The target was cytochrome b562 from Marinomonas.

Target sequence: MKKSLFAAAIMSMVCSSTVFAHGSCDTELHGYMINIKDEMRAMSSDVKAGDSQSAVGHVEALITYFEKSRSEVPHKFNHDGLKGEELKIQTAEYQKVVDSTITILKDLEGALQSGDSSKVRELFGAIGEQRNLGHSSFKDC

Starting minibinder sequence: SAREMLRDHGSPRAQELLEALQEYEDTDGLDPEARRRLNRALKRAASELSAADLILVFAAMGGAV

Structure prediction before any mutation:
């Protein structure tokens, strides 16, 4: 009862705060996702310029941010009031998506180093699938 | 930006992707139907995009987090 009422009130304020960029979505994980976006943008620029070594540096930064993200608890889990076994199961599924993304990023690093543009496109498609899965399952802001 | 790149690309499939990306961003990435339309448009256009351009589209999709 009390946790459900607080969750509902928080959700209403989160929606308002999300419009203004602060509030309940101000988590470490959210910060890592912003960093990931910035690194992907920089990597795109490097790939366009043919600067594979700089692009690899951004992939390594991406791996680091996903590794940091792995130990965080998505805001949605707190919002939904997950506890006990349900929390354990959802945490394991979240970590599985993060681990899969890291594996793909390591393969992407190799493809960039070898100049295999076809493989780079394939692997980035795979990253996109993981991101869609992660957003639909674990993102509420 | 991804929308500017898609506009400059000009092909029918790139234009479809631009429209889907606009709708996705207009709904802050939270509308499941807009996500589905974006994913479909991306699959249809992907072979026409360079690796750099594809990466830029994915960055924009994450930016609506």
């Amino acid at each position: 009862m009390k946790k459900s009422l607080f969750a509902a009130a928080i959700m209403s304020m989160v929606c308002s705060s999300t419009v203004f960029a602060h509030g309940s979505c101000d988590t470490e994980l959210h910060g890592y996702m912003i960093n990931i976006k910035d690194e992907m943008r920089a990597m795109s620029s490097d790939v366009k310029a043919g600067d594979s070594q700089s692009a690899v540096g951004h992939v390594e930064a991406l791996i680091t941010y996903f590794e940091k993200s792995r130990s965080e608890v998505p805001h949605k889990f707190n919002h939904d009031g997950l506890k006990g076994e349900e929390l354990k199961i959802q945490t394991a599924e979240y970590q599985k998506v993060v681990d899969s993304t890291i594996t793909i990023l390591k393969d992407l690093e190799g493809a960039l180093q070898s100049g295999d543009s076809s493989k780079v496109r394939e692997l980035f498609g795979a990253i996109g699938e993981q991101r869609n899965l992660g957003h639909s399952s674990f993102k509420d802001c | 930006s991804a929308r500017e790149m898609l506009r400059d690309h000009g092909s029918p499939r790139a234009q479809e992707l631009l429209e889907a990306l606009q709708e996705y961003e207009d709904t802050d990435g939270l509308d499941p139907e807009a996500r589905r339309r974006l994913n479909r448009a991306l699959k249809r256009a992907a072979s026409e995009l360079s690796a750099a351009d594809l990466i830029l589209v994915f960055a924009a999709m994450g930016g609506a987090v």

All structures and outcomes described here were computed predictions, not laboratory measurements.

For the binder in complex with the target, A59V was predicted to be an affinity-reducing change. In the starting design, which served as the first reference, A59 lay in helix 4 and rested against target M40. With valine there, the binder could not be placed on the target with confidence. Valine branches close to the backbone, so it may have been too bulky for a spot where two helices met closely. The mutation was not kept.

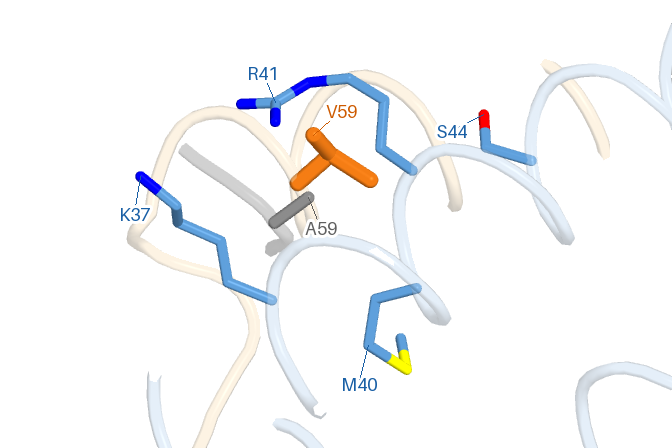
A59V beside target K37, M40, R41 and S44, with the old side chain in gray, the new one in orange and target residues in blue. In every panel, a dashed line is a polar contact in that particular model; the text follows the consensus of the predictions, so the two can differ.

For I55A, the prediction was reduced binding, and the reference stayed as it was. I55, also in helix 4 of the binder, had nestled among target M43, S44, V47 and F124, a largely nonpolar patch. The alanine variant gave no reliable model of the complex. A lone methyl group probably could not reach the surface that isoleucine had covered.

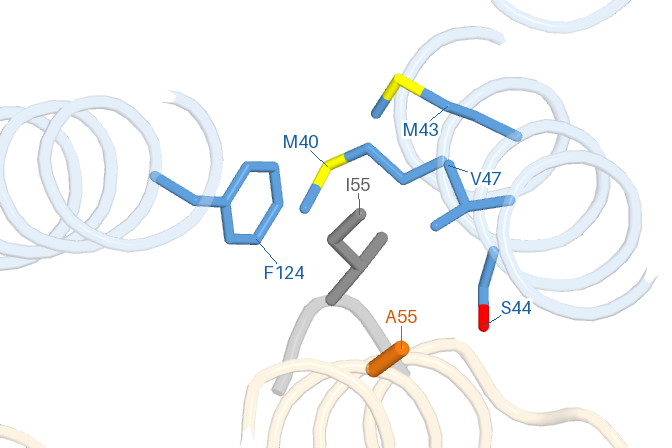
I55A, overlaid on the reference pose, with target M40, M43, S44, V47 and F124.

The I55W variant seemed, in the model, to bind the target less strongly than the reference and was set aside. Tryptophan offered the patch around target V47 and F124 more nonpolar surface, yet no convincing bound arrangement emerged. Together with the alanine result, this suggested that size and shape mattered at binder position 55 as well as hydrophobicity.

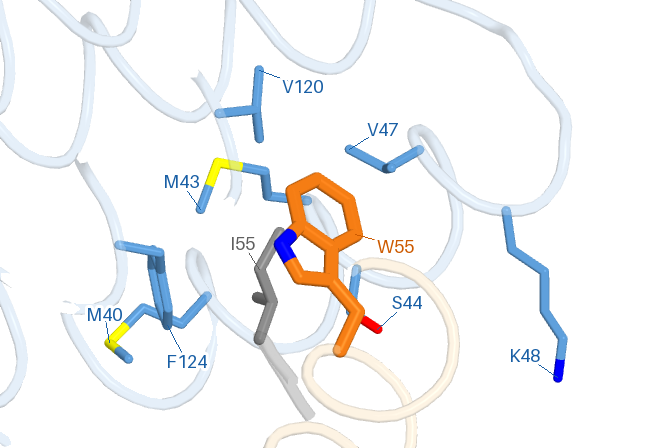
I55W, overlaid on the reference pose, among target residues including M43, S44, V47 and F124.

N39S was computed to be unfavorable for binding. From helix 3 of the binder, N39 had formed a hydrogen bond with target N132, whereas the placement of the serine variant was uncertain. Serine is also polar, but it is shorter and may have been unable to span the same gap. Asparagine was retained.

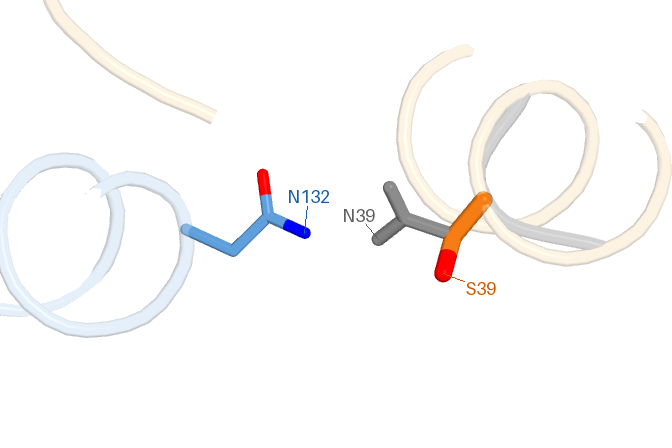
N39S, overlaid on the reference pose, with target N132.

A64I was predicted to be an affinity-enhancing change. In the binder's C-terminal loop, A64 had only grazed target K139. Isoleucine instead lay against target M33, F66, V98 and R131, and its backbone formed a hydrogen bond with that of target H135. The larger side chain apparently anchored the tail in a second hydrophobic patch.

Elsewhere, binder L30 met target C141, binder M61 met target R131, and the backbone of binder G63 bonded to target H135, although binder I55 lost touch with target M43. The variant became the reference.

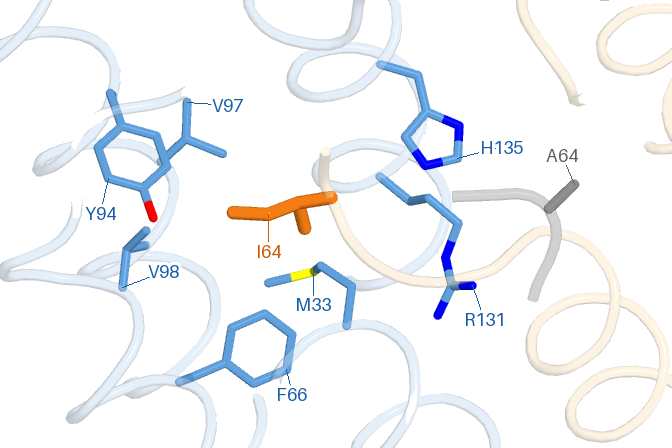
A64I, with the old binder overlaid on the new pose, among target M33, F66, Y94, V97, V98, R131 and H135.

For A51I, the prediction was greatly enhanced binding. Near the start of binder helix 4, alanine had scarcely reached target V47, V120 and R121. Isoleucine made full contact with these and with target S117, probably filling space against the valines and the aliphatic stem of the arginine. Along the same helix, I55 regained target M43 and F58 reached target R131, while binder N39 and V65 ceased to pack against target N132 and Y94, respectively. The new reference carried both A64I and A51I.

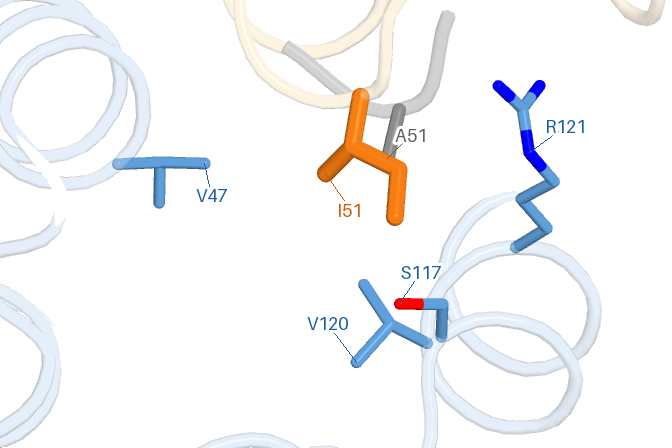
A51I with target V47, S117, V120 and R121.

The D28N variant appeared, by computation, to bind about as strongly as the reference. D28, in a binder loop, had formed a hydrogen bond with target H22, and asparagine bonded to the backbone of target C141 instead. One polar contact thus replaced another, suggesting that the negative charge was not essential there. The mutation was not carried forward.

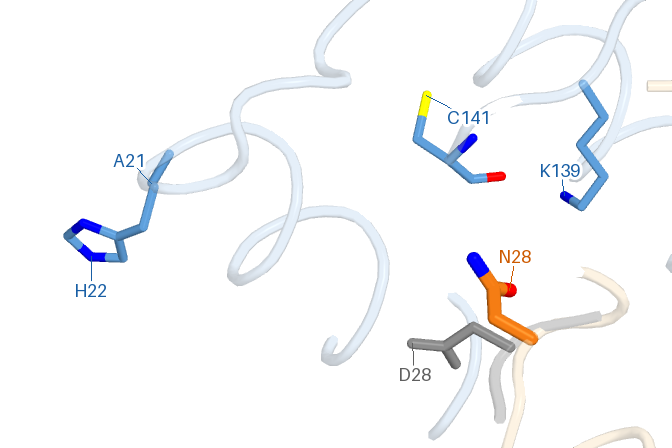
D28N with target A21, H22, K139 and C141.

I64P was predicted to be unfavorable for binding, so isoleucine stayed. Proline still touched target M33 and F66, but gave up the contact with target V98 and the main-chain hydrogen bond to target H135. A renewed contact between binder V65 and target Y94 did not compensate. Proline has a shorter reach, restricts the backbone and lacks an amide hydrogen, any of which could have loosened the tail.

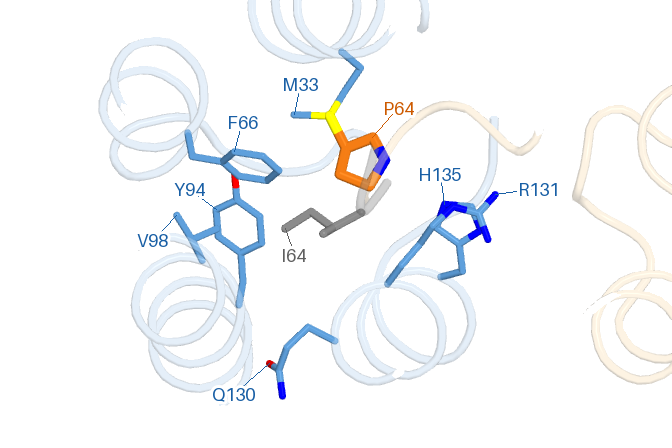
I64P among target residues including M33, F66, V98 and H135.

In the modelled complex, G62A was a strongly affinity-reducing change and was not kept. This residue of the binder's terminal loop preserved its backbone hydrogen bond to target R131, but its neighbors suffered. Binder F58 lost target R131, binder G63 lost its hydrogen bond to target H135, and binder I64 lost target M33. Glycine permits backbone angles that are costly for other residues, and the chain may have needed that freedom to turn out of helix 4 and seat the tail.

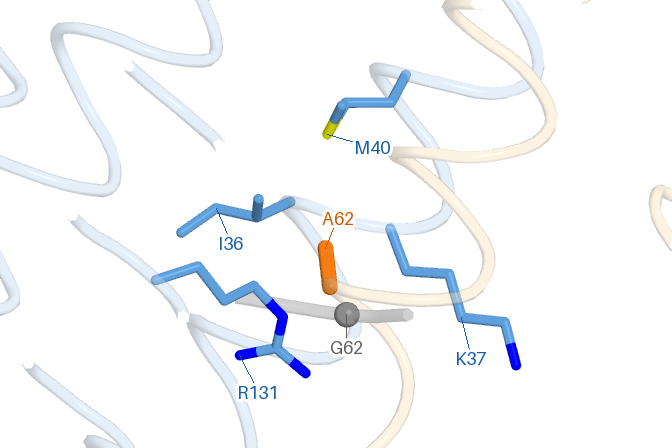
G62A with target I36, K37, M40 and R131.

A59V was examined again, now alongside I51 and I64, and the prediction was sharply reduced binding. Valine touched target M40 and R41, just as alanine did in the reference. The differences lay farther away: binder I51 gained target F124, while binder L30 parted from target K139, D140 and C141. The added bulk may have tilted the binder enough to lift a distant loop. Alanine, preferred in both backgrounds, remained.

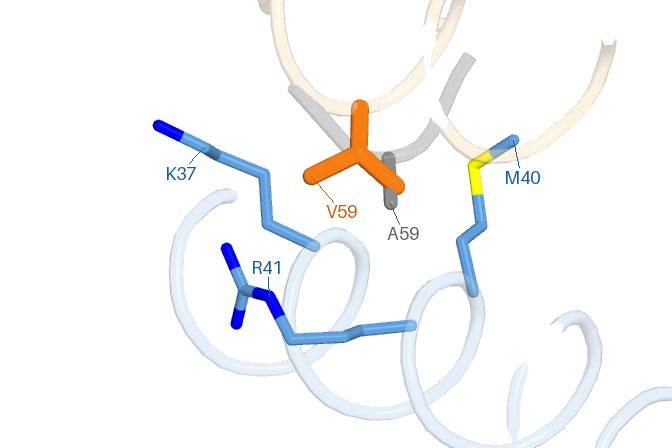
A59V with target K37, M40 and R41.

The S50R variant was expected to bind far less strongly than the reference and was discarded. S50, in the binder loop leading into helix 4, had only brushed target R121, and the arginine variant had no dependable bound pose. So faint a contact did not itself explain the result. Repulsion from target R121 was one possibility, and the loss of a serine suited to capping the start of a helix was another.

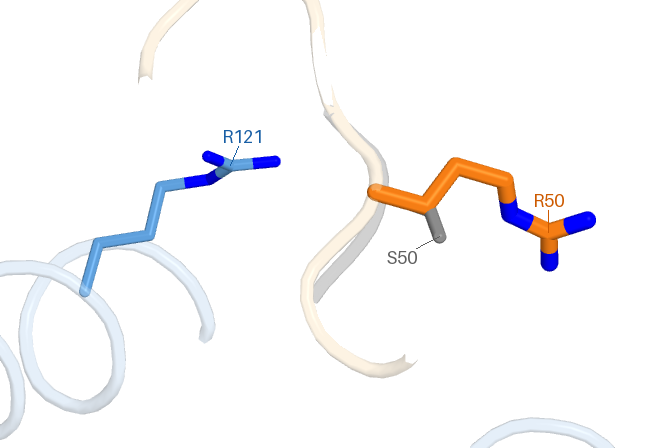
S50R, overlaid on the reference pose, with target R121.

I55W, repeated in the current reference, was computed to be highly unfavorable for binding. Isoleucine had been surrounded by target M40, M43, S44, V47 and F124, and tryptophan again left the binder's placement unresolved. The added packing at binder positions 51 and 64 did not rescue it, consistent with a site too confined for a rigid indole ring. Isoleucine was retained.

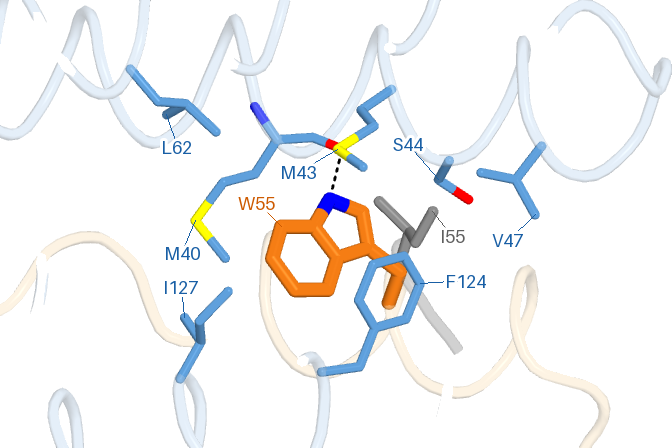
I55W among target residues including M40, M43, S44, V47 and F124.

V65W was predicted to be an affinity-reducing change. The binder's last residue had touched target L29, M33 and F138. Tryptophan left L29 but spread across target M33, F66, Y94, V97, V98, G134 and F138, forming hydrogen bonds to target T101 and, through its backbone, to target H135. Binder Y24 and the backbone of binder M61 also gained bonds to target R131.

Against this, binder G62 and G63 lost their backbone bonds to target R131 and H135, respectively, and binder A59 lost target R41. The large ring may have won its place by distorting the loop, so that broader contact did not mean a better fit. The reference was unchanged.

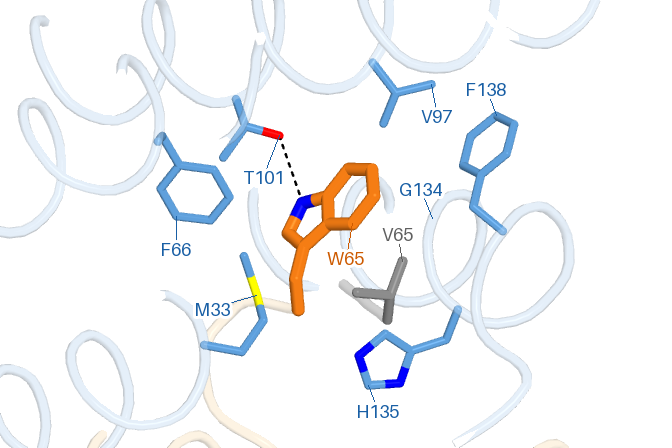
V65W, with the old binder overlaid on the new pose, among target M33, F66, V97, T101, G134, H135 and F138.

For M61K, the prediction was greatly reduced binding, and the mutation was dropped. M61, in binder helix 4, had leaned on target R131, whereas the lysine variant yielded no trustworthy complex. Lysine resembles methionine in length and flexibility, which made its positive charge, placed beside an arginine, the likelier cause.

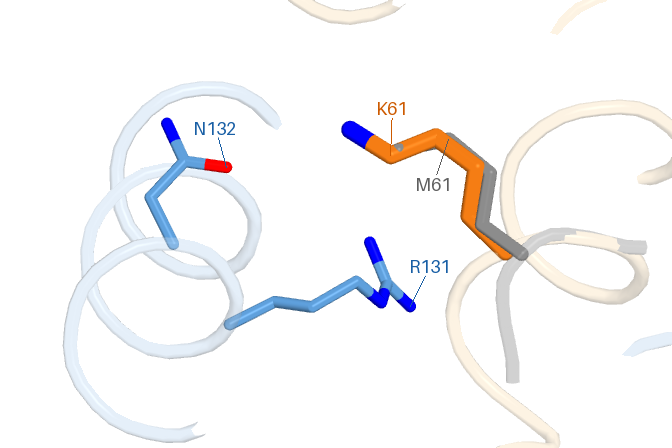
M61K, overlaid on the reference pose, with target R131 and N132.

The R35D variant seemed, in the model, to bind more strongly than the reference. R35, in binder helix 3, had rested against target H135. Aspartate formed a hydrogen bond with that histidine and a salt bridge with target R131, so reversing the charge plausibly turned a repulsion into an attraction.

Binder Y24 and N39 also gained hydrogen bonds to target R131, and N39 again packed against target N132. Binder L30 lost target K139 and D140, and binder F58 lost target R131. R35D joined A51I and A64I in the reference.

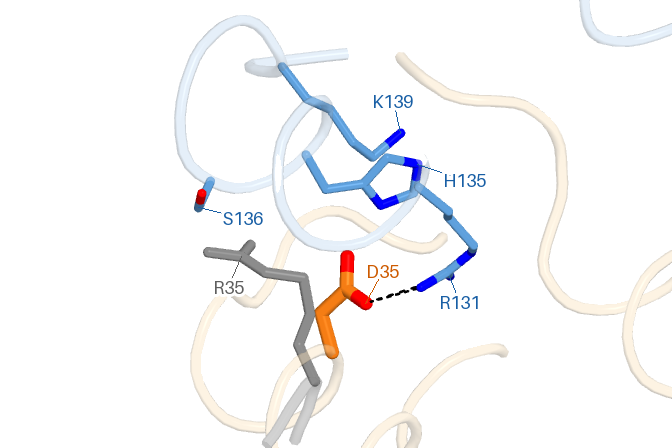
R35D with target R131, H135, S136 and K139.

I55D was predicted to be highly unfavorable for binding and was not adopted. Isoleucine had occupied the site lined by target M40, M43, S44, V47 and F124, and with aspartate no bound pose could be assigned reliably. Burying a carboxylate there would presumably have stripped it of water without supplying an opposite charge.

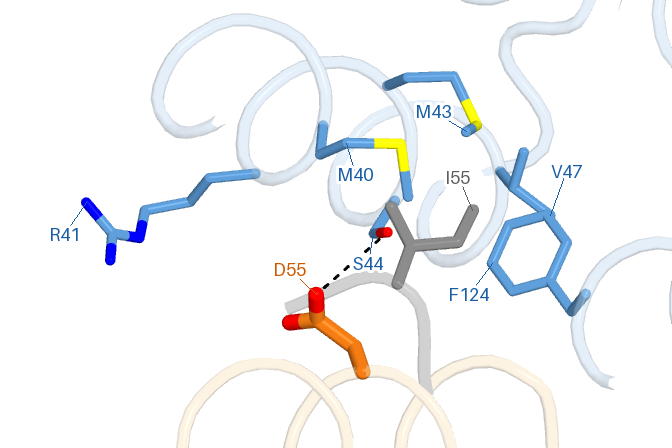
I55D with target M40, R41, M43, S44, V47 and F124.

In the computed complex, S47M was a strongly affinity-reducing change, so serine stayed. S47, late in binder helix 3, had made only glancing contact with target R121, and the methionine variant could not be positioned with confidence. The contacts did not account for the size of the effect. A longer side chain might have crowded the region where the backbones of binder A46 and L49 held target R121.

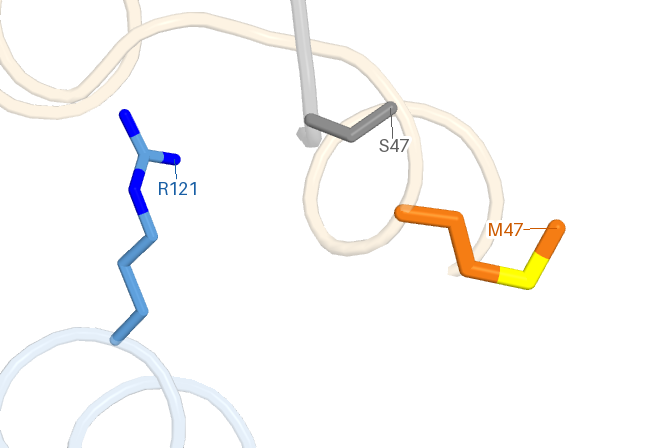
S47M, overlaid on the reference pose, with target R121.

For R13N, the prediction was essentially no change in binding. Neither arginine nor asparagine at this position in binder helix 2 made a lasting contact with the target, which probably explained why the loss of length and charge mattered so little. The reference kept R13.

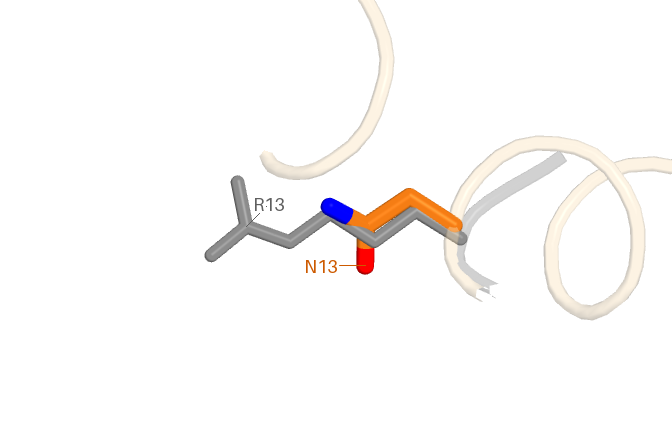
R13N, with no target residue near enough to be drawn.

The M61A variant was expected to bind about as strongly as the reference and was not carried forward. Like methionine, alanine touched target R131 and formed a backbone hydrogen bond with it. The long side chain therefore seemed dispensable, supporting the inference that lysine had fared poorly at this binder position because of its charge.

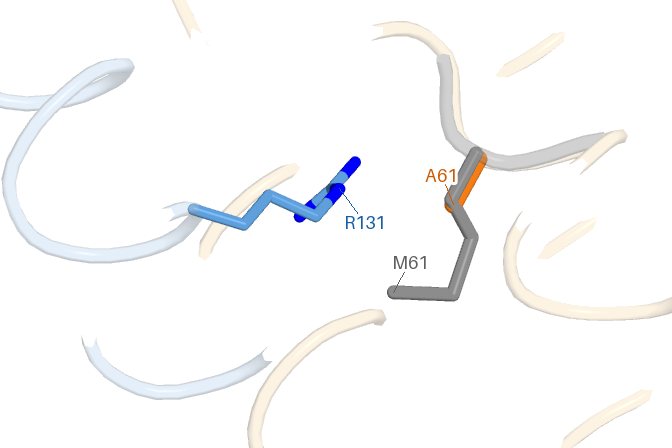
M61A with target R131.

The best design overall combined R35D, A51I and A64I. It was predicted to bind far better than the starting design, and its interface was modelled with confidence.

Final minibinder sequence: SAREMLRDHGSPRAQELLEALQEYEDTDGLDPEADRRLNRALKRAASELSIADLILVFAAMGGIV

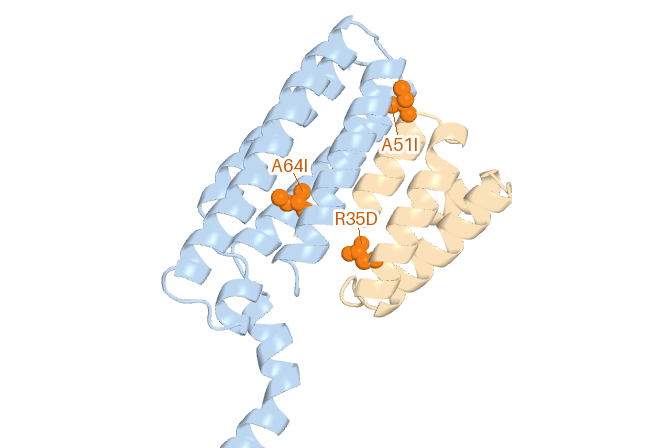
The whole final complex, with the target in pale blue, the binder in pale orange and the side chains that differ from the start as orange spheres.

Taken together, the predictions favored a binder that covered two hydrophobic regions of this target with closely fitted side chains. Binder helix 4 carried the first, with isoleucine at 51 against target V47 and V120, isoleucine at 55 among target M40, M43, V47 and F124, and alanine at 59 beside target M40. Binder A52 and F58 also lined this face but were not varied. The tail carried the second, with isoleucine at 64 against target F66 and V98, valine at 65, and a glycine at 62 that apparently let the backbone reach target H135. Around target R131 and N132, the predictions favored acidic or hydrogen-bonding partners, notably binder D35 and N39.

They disfavored a much smaller, much larger or acidic residue at binder position 55, serine at 39, proline at 64, and the bulkier replacements tried at 47, 59, 62 and 65. They also disfavored positive charge near the target's arginines, as at binder positions 50 and 61.